A minibinder against an archaeal FMN-binding split barrel protein

The surface covered by the binder ran from a stretch of helices and loops rich in aromatic and basic side chains to the neighboring strands and their polar loops. It belonged to a general stress protein FMN-binding split barrel domain-containing protein from unclassified Candidatus Bathyarchaeota, and the sequence used may be one domain of it. All structures and binding effects here were model predictions, and experiments might show something different.

Target sequence: MERWWTGVEEIEGLSSAFKQARLVFMTTFRDGEEISRPMTNFNEDPYKMMWFPTERKSRKVEDIKKNPKVLITFPSEKADEYYEISGKAAFEDAEVTARKWKWWFLYWHPAQRKRFWFPGGGSSPDRMIINVHPESARLVKKD

Starting binder, 92 residues: GREEKIKYLERLLRKAREKKESILSGKEDGGQSSFFDIIRSFVPQSYEESPIFLDLLDEGLAKRGITVEEVAKYTYLEIVELLESMAEEALS

The predicted pose of the binder on its target:
Amino acid sequence: MERWWTGVEEIEGLSSAFKQARLVFMTTFRDGEEISRPMTNFNEDPYKMMWFPTERKSRKVEDIKKNPKVLITFPSEKADEYYEISGKAAFEDAEVTARKWKWWFLYWHPAQRKRFWFPGGGSSPDRMIINVHPESARLVKKD
Amino acid sequence: GREEKIKYLERLLRKAREKKESILSGKEDGGQSSFFDIIRSFVPQSYEESPIFLDLLDEGLAKRGITVEEVAKYTYLEIVELLESMAEEALS
């Protein structure tokens, strides 16, 4: 499955802005509270499943277990606008998590890869992957 | 299935060849290329394609006797050439 959502009209500029965003913000929800944090954007296409390596014992993982709704936000080209993707989060299978974490260092310059070298890969119980399945998107104007 | 695997590998090979040509022609350096952007363009964003990609990496390196530690030292061009070679081999 290349796309999680069909029949949704493309939003002009969304894909380009997403691809240019090295950081996105993930918003999770708990008991009426919204919490956002920056996440490195390992994804190129916002219309497909987006994956985010994360730590098992984090606020976002706890929140997602209770409420899988998430928002992914990132800047547009205009300073008074940003894009918002609404989706549902799920956790990746443990075996795939271990394999993806093994190769995570490839994203980094060779001079930096030793800092991101994990000889056990994703076998550590502290490692998880959040997969976000996009459902809708909009362009939001700031005040 | 096998048809979906072949289609994915053909797309990967085409992408690797395009990136290799872009690097060799000097076009890839238009603004700023990084390992992050390069790797991001190759890593699949689907449940179906991810295992195919991971198998390609694991099996392709094993056949070549190349360790993960050795790959950690590779340049951008070397990574792209490796992906091209492994995809060609898997399709043969």

At the start, the binder's helix 2 lay against target R22, T40 to N43 and L106 to P110. The following binder loop reached target M49, W51, N131 and H133, while helices 3 and 4 met target R99 to F105. Each variant was compared with the parent, the best design up to that point.

1. Q32F, I39M and V43T together scored above the starting design. In helix 2, binder Q32 had made no lasting contact, whereas F32 lay against target H109, A111 and Q112. M39 touched target L106 and Y107 as the isoleucine had. In the loop, T43 kept valine's contacts with target W51 and Y107 and added a hydrogen bond to Y107. The added ring and hydroxyl were both plausible contributors, though neither was tested alone. This variant became the parent.

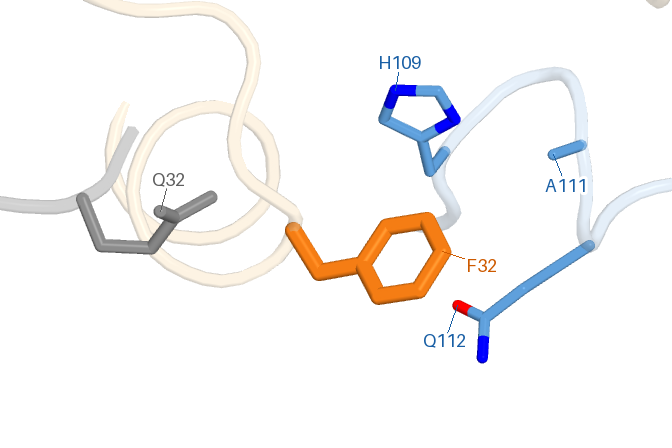
Q32F beside target H109, A111 and Q112, with the old binder laid onto the new pose, the old side chain gray, the new one orange and target residues blue. Each close-up shows one of several predicted models, with close polar atoms joined by dashes; the text counts only contacts that most of the models share.

2. G30L, F35M and I79E left the ranking about where it was. Binder loop residue 30 lost its backbone hydrogen bond to target H109, and M35 in helix 2 only grazed the patch around target L106 to W108 where the phenylalanine had rested. In helix 5, E79 formed a salt bridge with target R113, which may have offset those losses. The parent was kept.

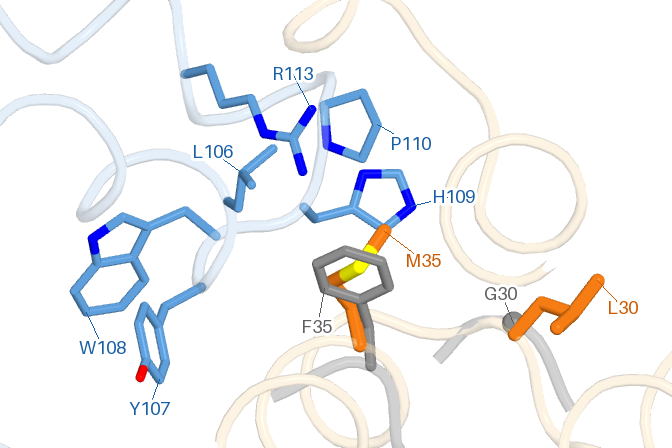
F35M and G30L near target L106 to P110 and R113.

3. F32Y scored level with the parent and was not adopted. The tyrosine still lay against target H109 and Q112 but no longer reached A111. Its hydroxyl found no hydrogen-bond partner on the target, and the two rings appeared interchangeable.

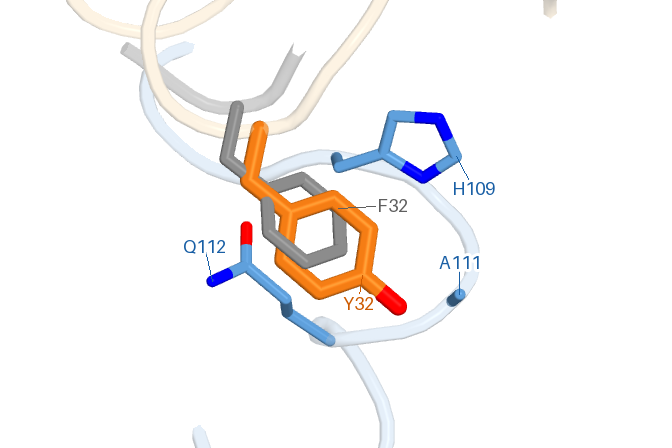
F32Y with target H109, A111 and Q112.

4. E69D made no real difference to the ranking. The shorter acid in binder helix 4 stayed against target W117 and gained a hydrogen bond to it. That bond brought no evident benefit, and E69 was retained.

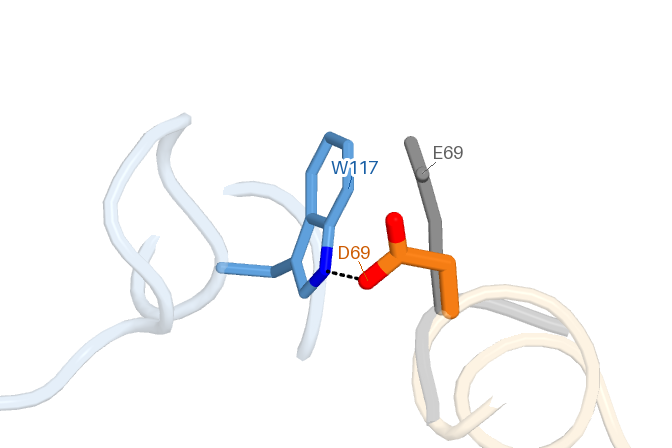
E69D next to target W117.

5. With F35L and Y47R, the model rated binding about as likely as before. Binder L35 only brushed target L106 and R113. In the binder loop, Y47 had hydrogen-bonded to N131 and H133 on the target's strands. R47 gave up those bonds but kept the contact with target M49 and formed a salt bridge with E92, perhaps a fair exchange. Neither mutation was carried forward.

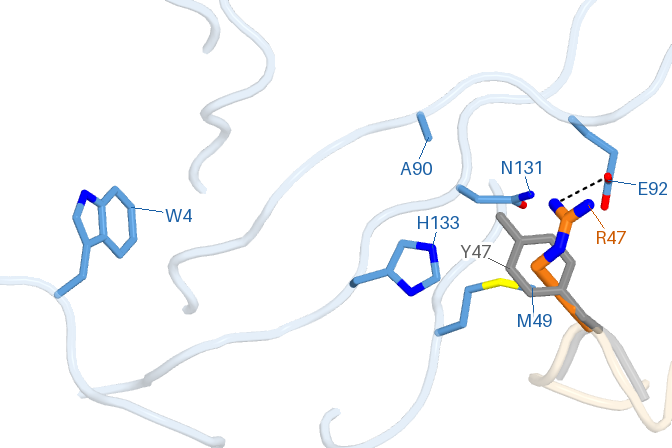
Y47R among target W4, M49, A90, E92, N131 and H133.

6. F35L and F36L ranked alongside the parent, which stayed in place. Of its former target partners, binder L35 held only W108. L36 kept target T40, F42 and Y107 but lost R22 and N41. Removing both rings from helix 2 cost little, suggesting that a smaller hydrophobic side chain could do the main work at position 36.

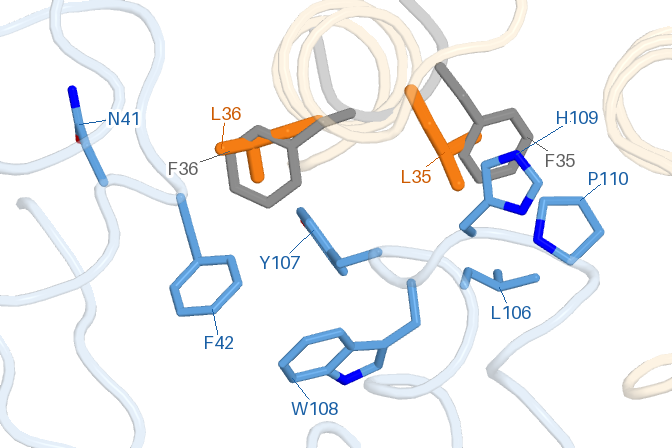
F36L and F35L with target N41, F42 and L106 to P110.

7. R40Y, Q45H and L57V scored far below the parent and were dropped. The model could not place this variant reliably, so only the old contacts were informative. Binder R40 in helix 2 had hydrogen-bonded to the target backbone at K19, A21, N41 and N43, and loop residue Q45 had done so at E44, D45 and M49. L57 in helix 3 had rested on target W103. Disrupting either polar network could have been costly, but the three effects could not be separated.

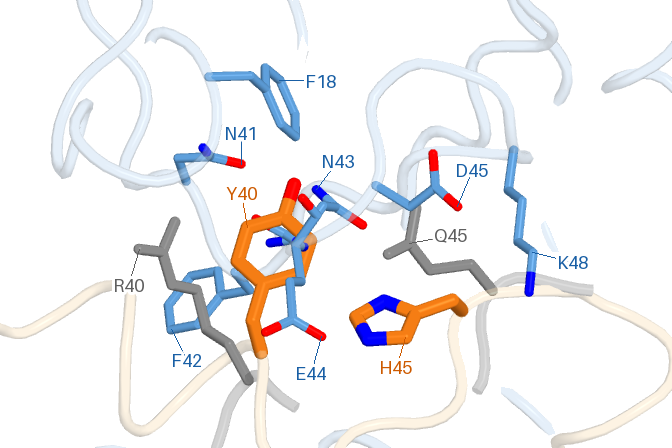
R40Y and Q45H laid onto the earlier design's pose, near target F18, N41 to D45 and K48.

8. Q45W alone was strongly disfavored by the calculation. The tryptophan abandoned glutamine's hydrogen bonds to the target backbone and lay instead against target W51, K100 and Y107, with a hydrogen bond to Y107. Binder T43 also lost target W51, and binder Y47 lost its bond to H133. New aromatic contacts apparently could not replace a slim amide fitted to the backbone of a target loop. Q45 was kept.

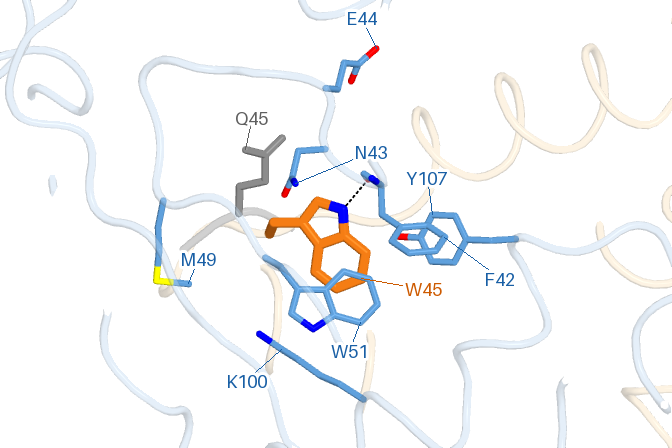
Q45W with target F42 to E44, M49, W51, K100 and Y107.

9. D37E neither raised nor lowered the rank appreciably. Both acids formed a salt bridge from binder helix 2 to target R22, so the pairing seemed to tolerate the extra methylene. The parent was unchanged.

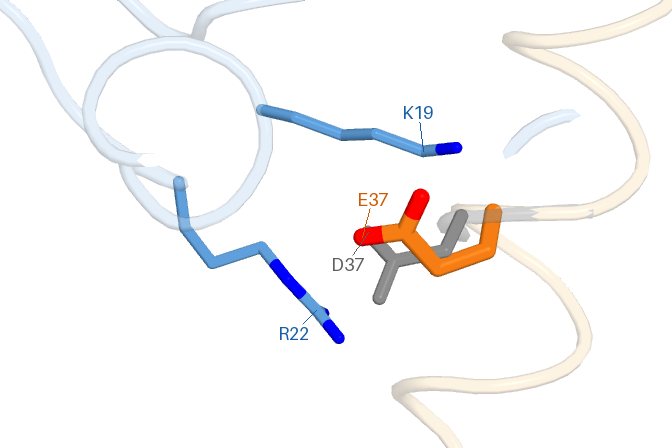
D37E near target K19 and R22.

10. F36Y with S46A ranked lower than the parent and was set aside. Binder Y36 gained hydrogen bonds to the target backbone at N41 and Y107 but lost the phenylalanine's packing against T40 and Y107. In the binder loop, A46 lost serine's faint contact with target M49. Since leucine had been tolerated at position 36 while keeping T40 and Y107, the hydroxyl may have pulled the ring out of a hydrophobic seat, although S46A could also have contributed.

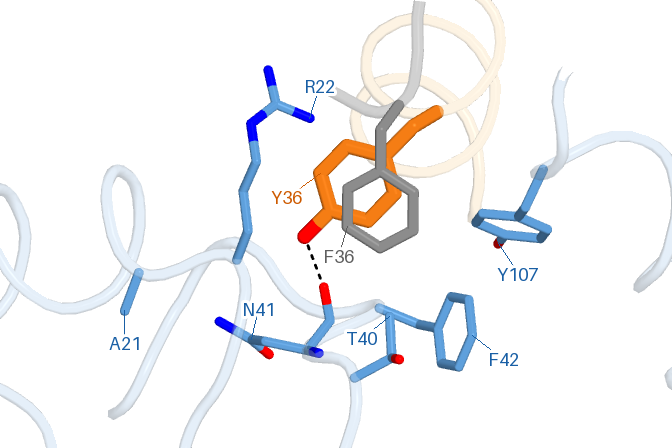
F36Y among target A21, R22, T40 to F42 and Y107.

11. L61V and E70D made the binder more likely to bind, by the model, and gave the new parent. V61 in helix 3 touched target W103 as the leucine had, and position 70 in helix 4 had no persistent target contact with either acid. Binder V71 gained a contact with W103, so the smaller valine at 61 may have let the two helices settle around that ring. The contacts offered no firmer explanation.

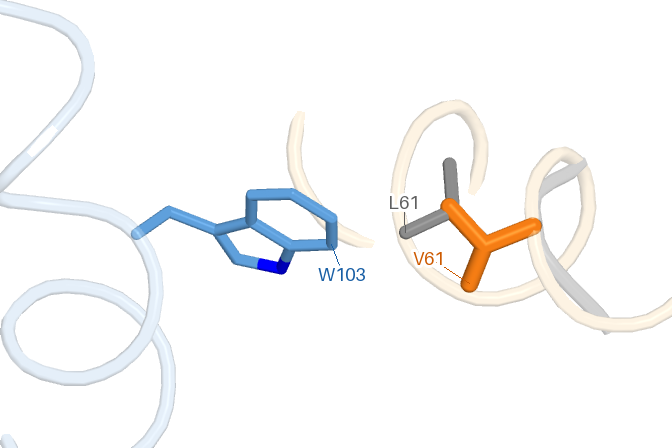
L61V against target W103.

12. L54A, L57Y and V71Y ranked much lower, and the parent was retained. No dependable bound arrangement emerged. In the parent, binder L54 had lain against target R99 and K100, L57 against W103, and V71 against W103 and F105. Trimming one aliphatic side chain while crowding two rings toward W103 may have spoiled the fit, but no single mutation could be blamed.

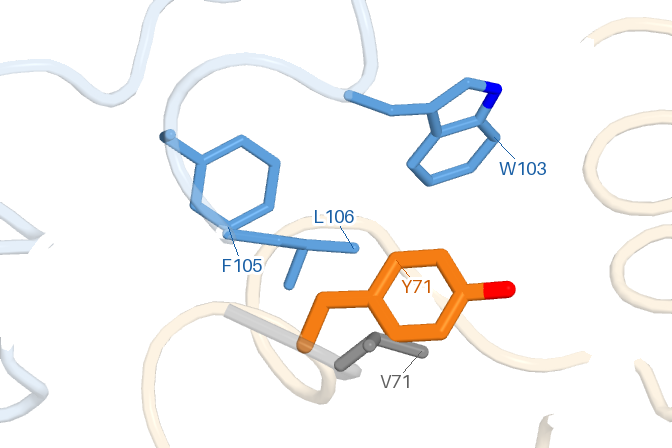
V71Y with target W103, F105 and L106.

13. The calculation heavily disfavored F32V, R40F and Q45D, and none was kept. Binder V32 made only glancing contact with target H109. F40 lay against target N41 and F42 but had no means of reproducing arginine's hydrogen bonds to the backbone. The binder's new D45 lost glutamine's bonds and brought a negative charge close to target E44. Binder T43 also lost its hold on target W51 and Y107. The result was consistent with a need for hydrogen-bond donors at 40 and 45, without isolating either.

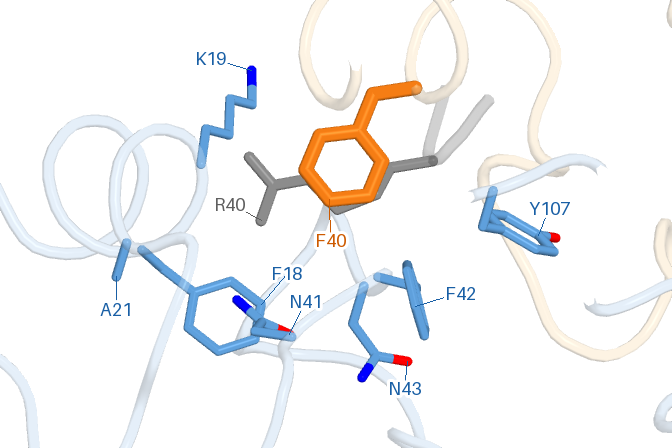
R40F among target F18, K19, A21, N41 to N43 and Y107.

14. K15E with D55E scored below the parent and was discarded. Reversing the charge at position 15 in binder helix 1 removed a salt bridge with target E44. In helix 3, E55 kept the charge but lost aspartate's salt bridge with target R99, and binder L54 lost its backbone hydrogen bond to the same arginine. Either broken ion pair could have accounted for the decline.

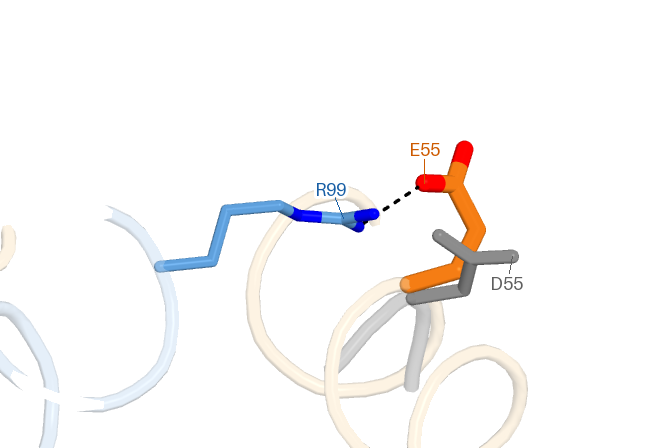
D55E beside target R99.

15. Y47H was less likely to bind, by the model, so the tyrosine stayed. The histidine lost target M49 and the hydrogen bonds to N131 and H133, touching W4 instead. The salt bridge between binder K15 and target E44 also disappeared. Arginine had been tolerated here while keeping M49 and finding another polar partner, which suggested that histidine was too short to do the same.

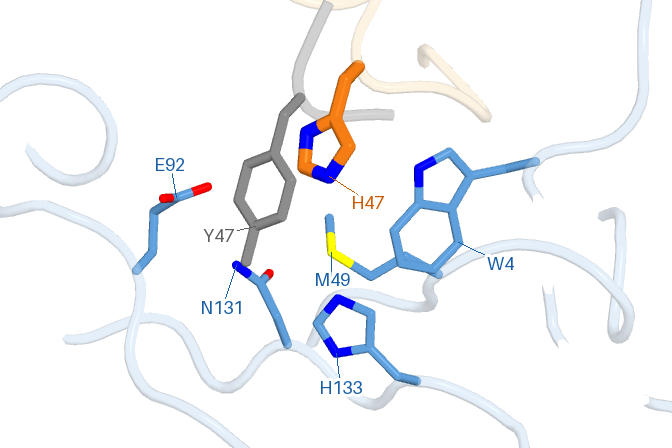
Y47H with target W4, M49, E92, N131 and H133.

16. F35N ranked higher and became the parent. In the preceding design, the phenylalanine's only steady partner had been target H109. The asparagine kept that contact and added hydrogen bonds to the target backbone at L106 and Y107. Methionine and leucine had brought no gain in their combinations, so this site appeared to reward an amide able to reach backbone groups more than hydrophobic bulk.

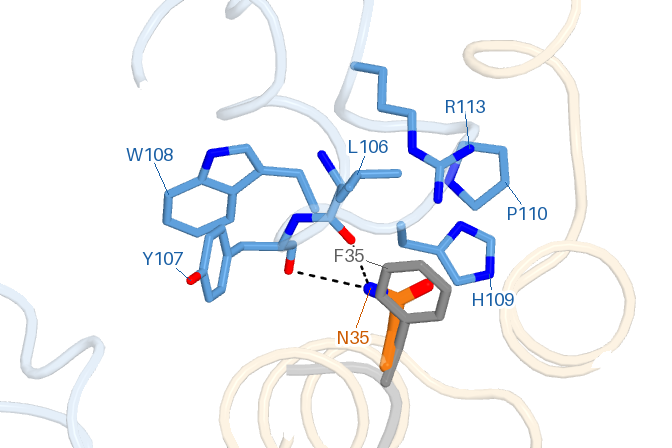
F35N with target L106 to P110 and R113.

17. L57M and I79Y fell far below the parent in score and were not kept. Binder M57 still touched target W103, and Y79 still touched L106, so the local contacts did not explain the drop. Further away, binder G30 lost its backbone hydrogen bond to target H109, and binder F32 traded A111 and Q112 for P110. The mutations may have shifted how the binder sat on the target.

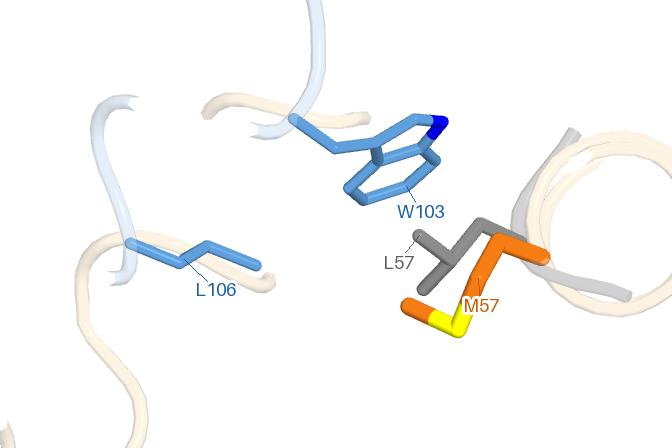
L57M near target W103 and L106.

The best design overall was variant 16, which carried Q32F, F35N, I39M, V43T, L61V and E70D. It ranked far higher than the starting design, and its interface was predicted with confidence.

Final binder: GREEKIKYLERLLRKAREKKESILSGKEDGGFSSNFDIMRSFTPQSYEESPIFLDLLDEGVAKRGITVEDVAKYTYLEIVELLESMAEEALS

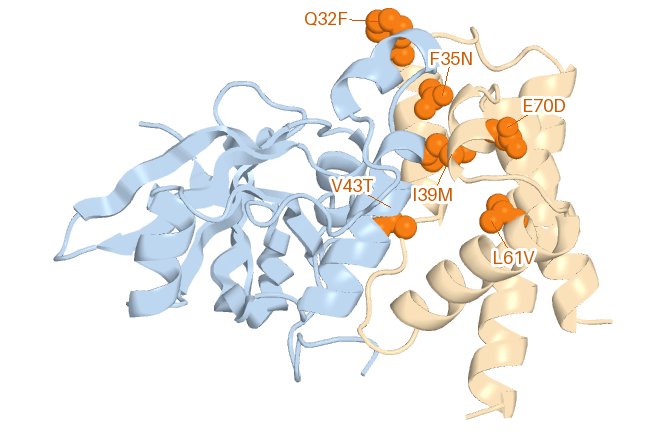
The whole final complex, with the target pale blue, the binder pale orange and side chains that differ from the start as orange spheres.

The predictions favored a binder that answered the target's exposed backbone with polar side chains. Asparagine at binder position 35 bonded to target L106 and Y107, and glutamine at 45 to target E44, D45 and M49, with single mutations supporting both choices. Arginine at 40 played a similar role near target K19 and N41, although it was only ever replaced together with Q45. Position 47 suited a long polar side chain, either tyrosine reaching target N131 and H133 or arginine reaching E92.

Around these, the favored designs had an aromatic ring at binder position 32 against target H109, phenylalanine or leucine at 36 against F42 and Y107, and methionine at 39 and threonine at 43 beside Y107. Aliphatic binder residues L57, V61, V68 and V71 surrounded target W103. Either acid served at binder position 37 opposite target R22, while binder D55 paired with target R99, and D58 with R99 and K102.

The clearest substitutions to avoid, by the model, were tryptophan at binder position 45 and histidine at 47. Every variant that changed binder R40 or L57 also scored far lower, and those with F36Y or with K15E and D55E scored lower, though all of these mutations were tested only in combination.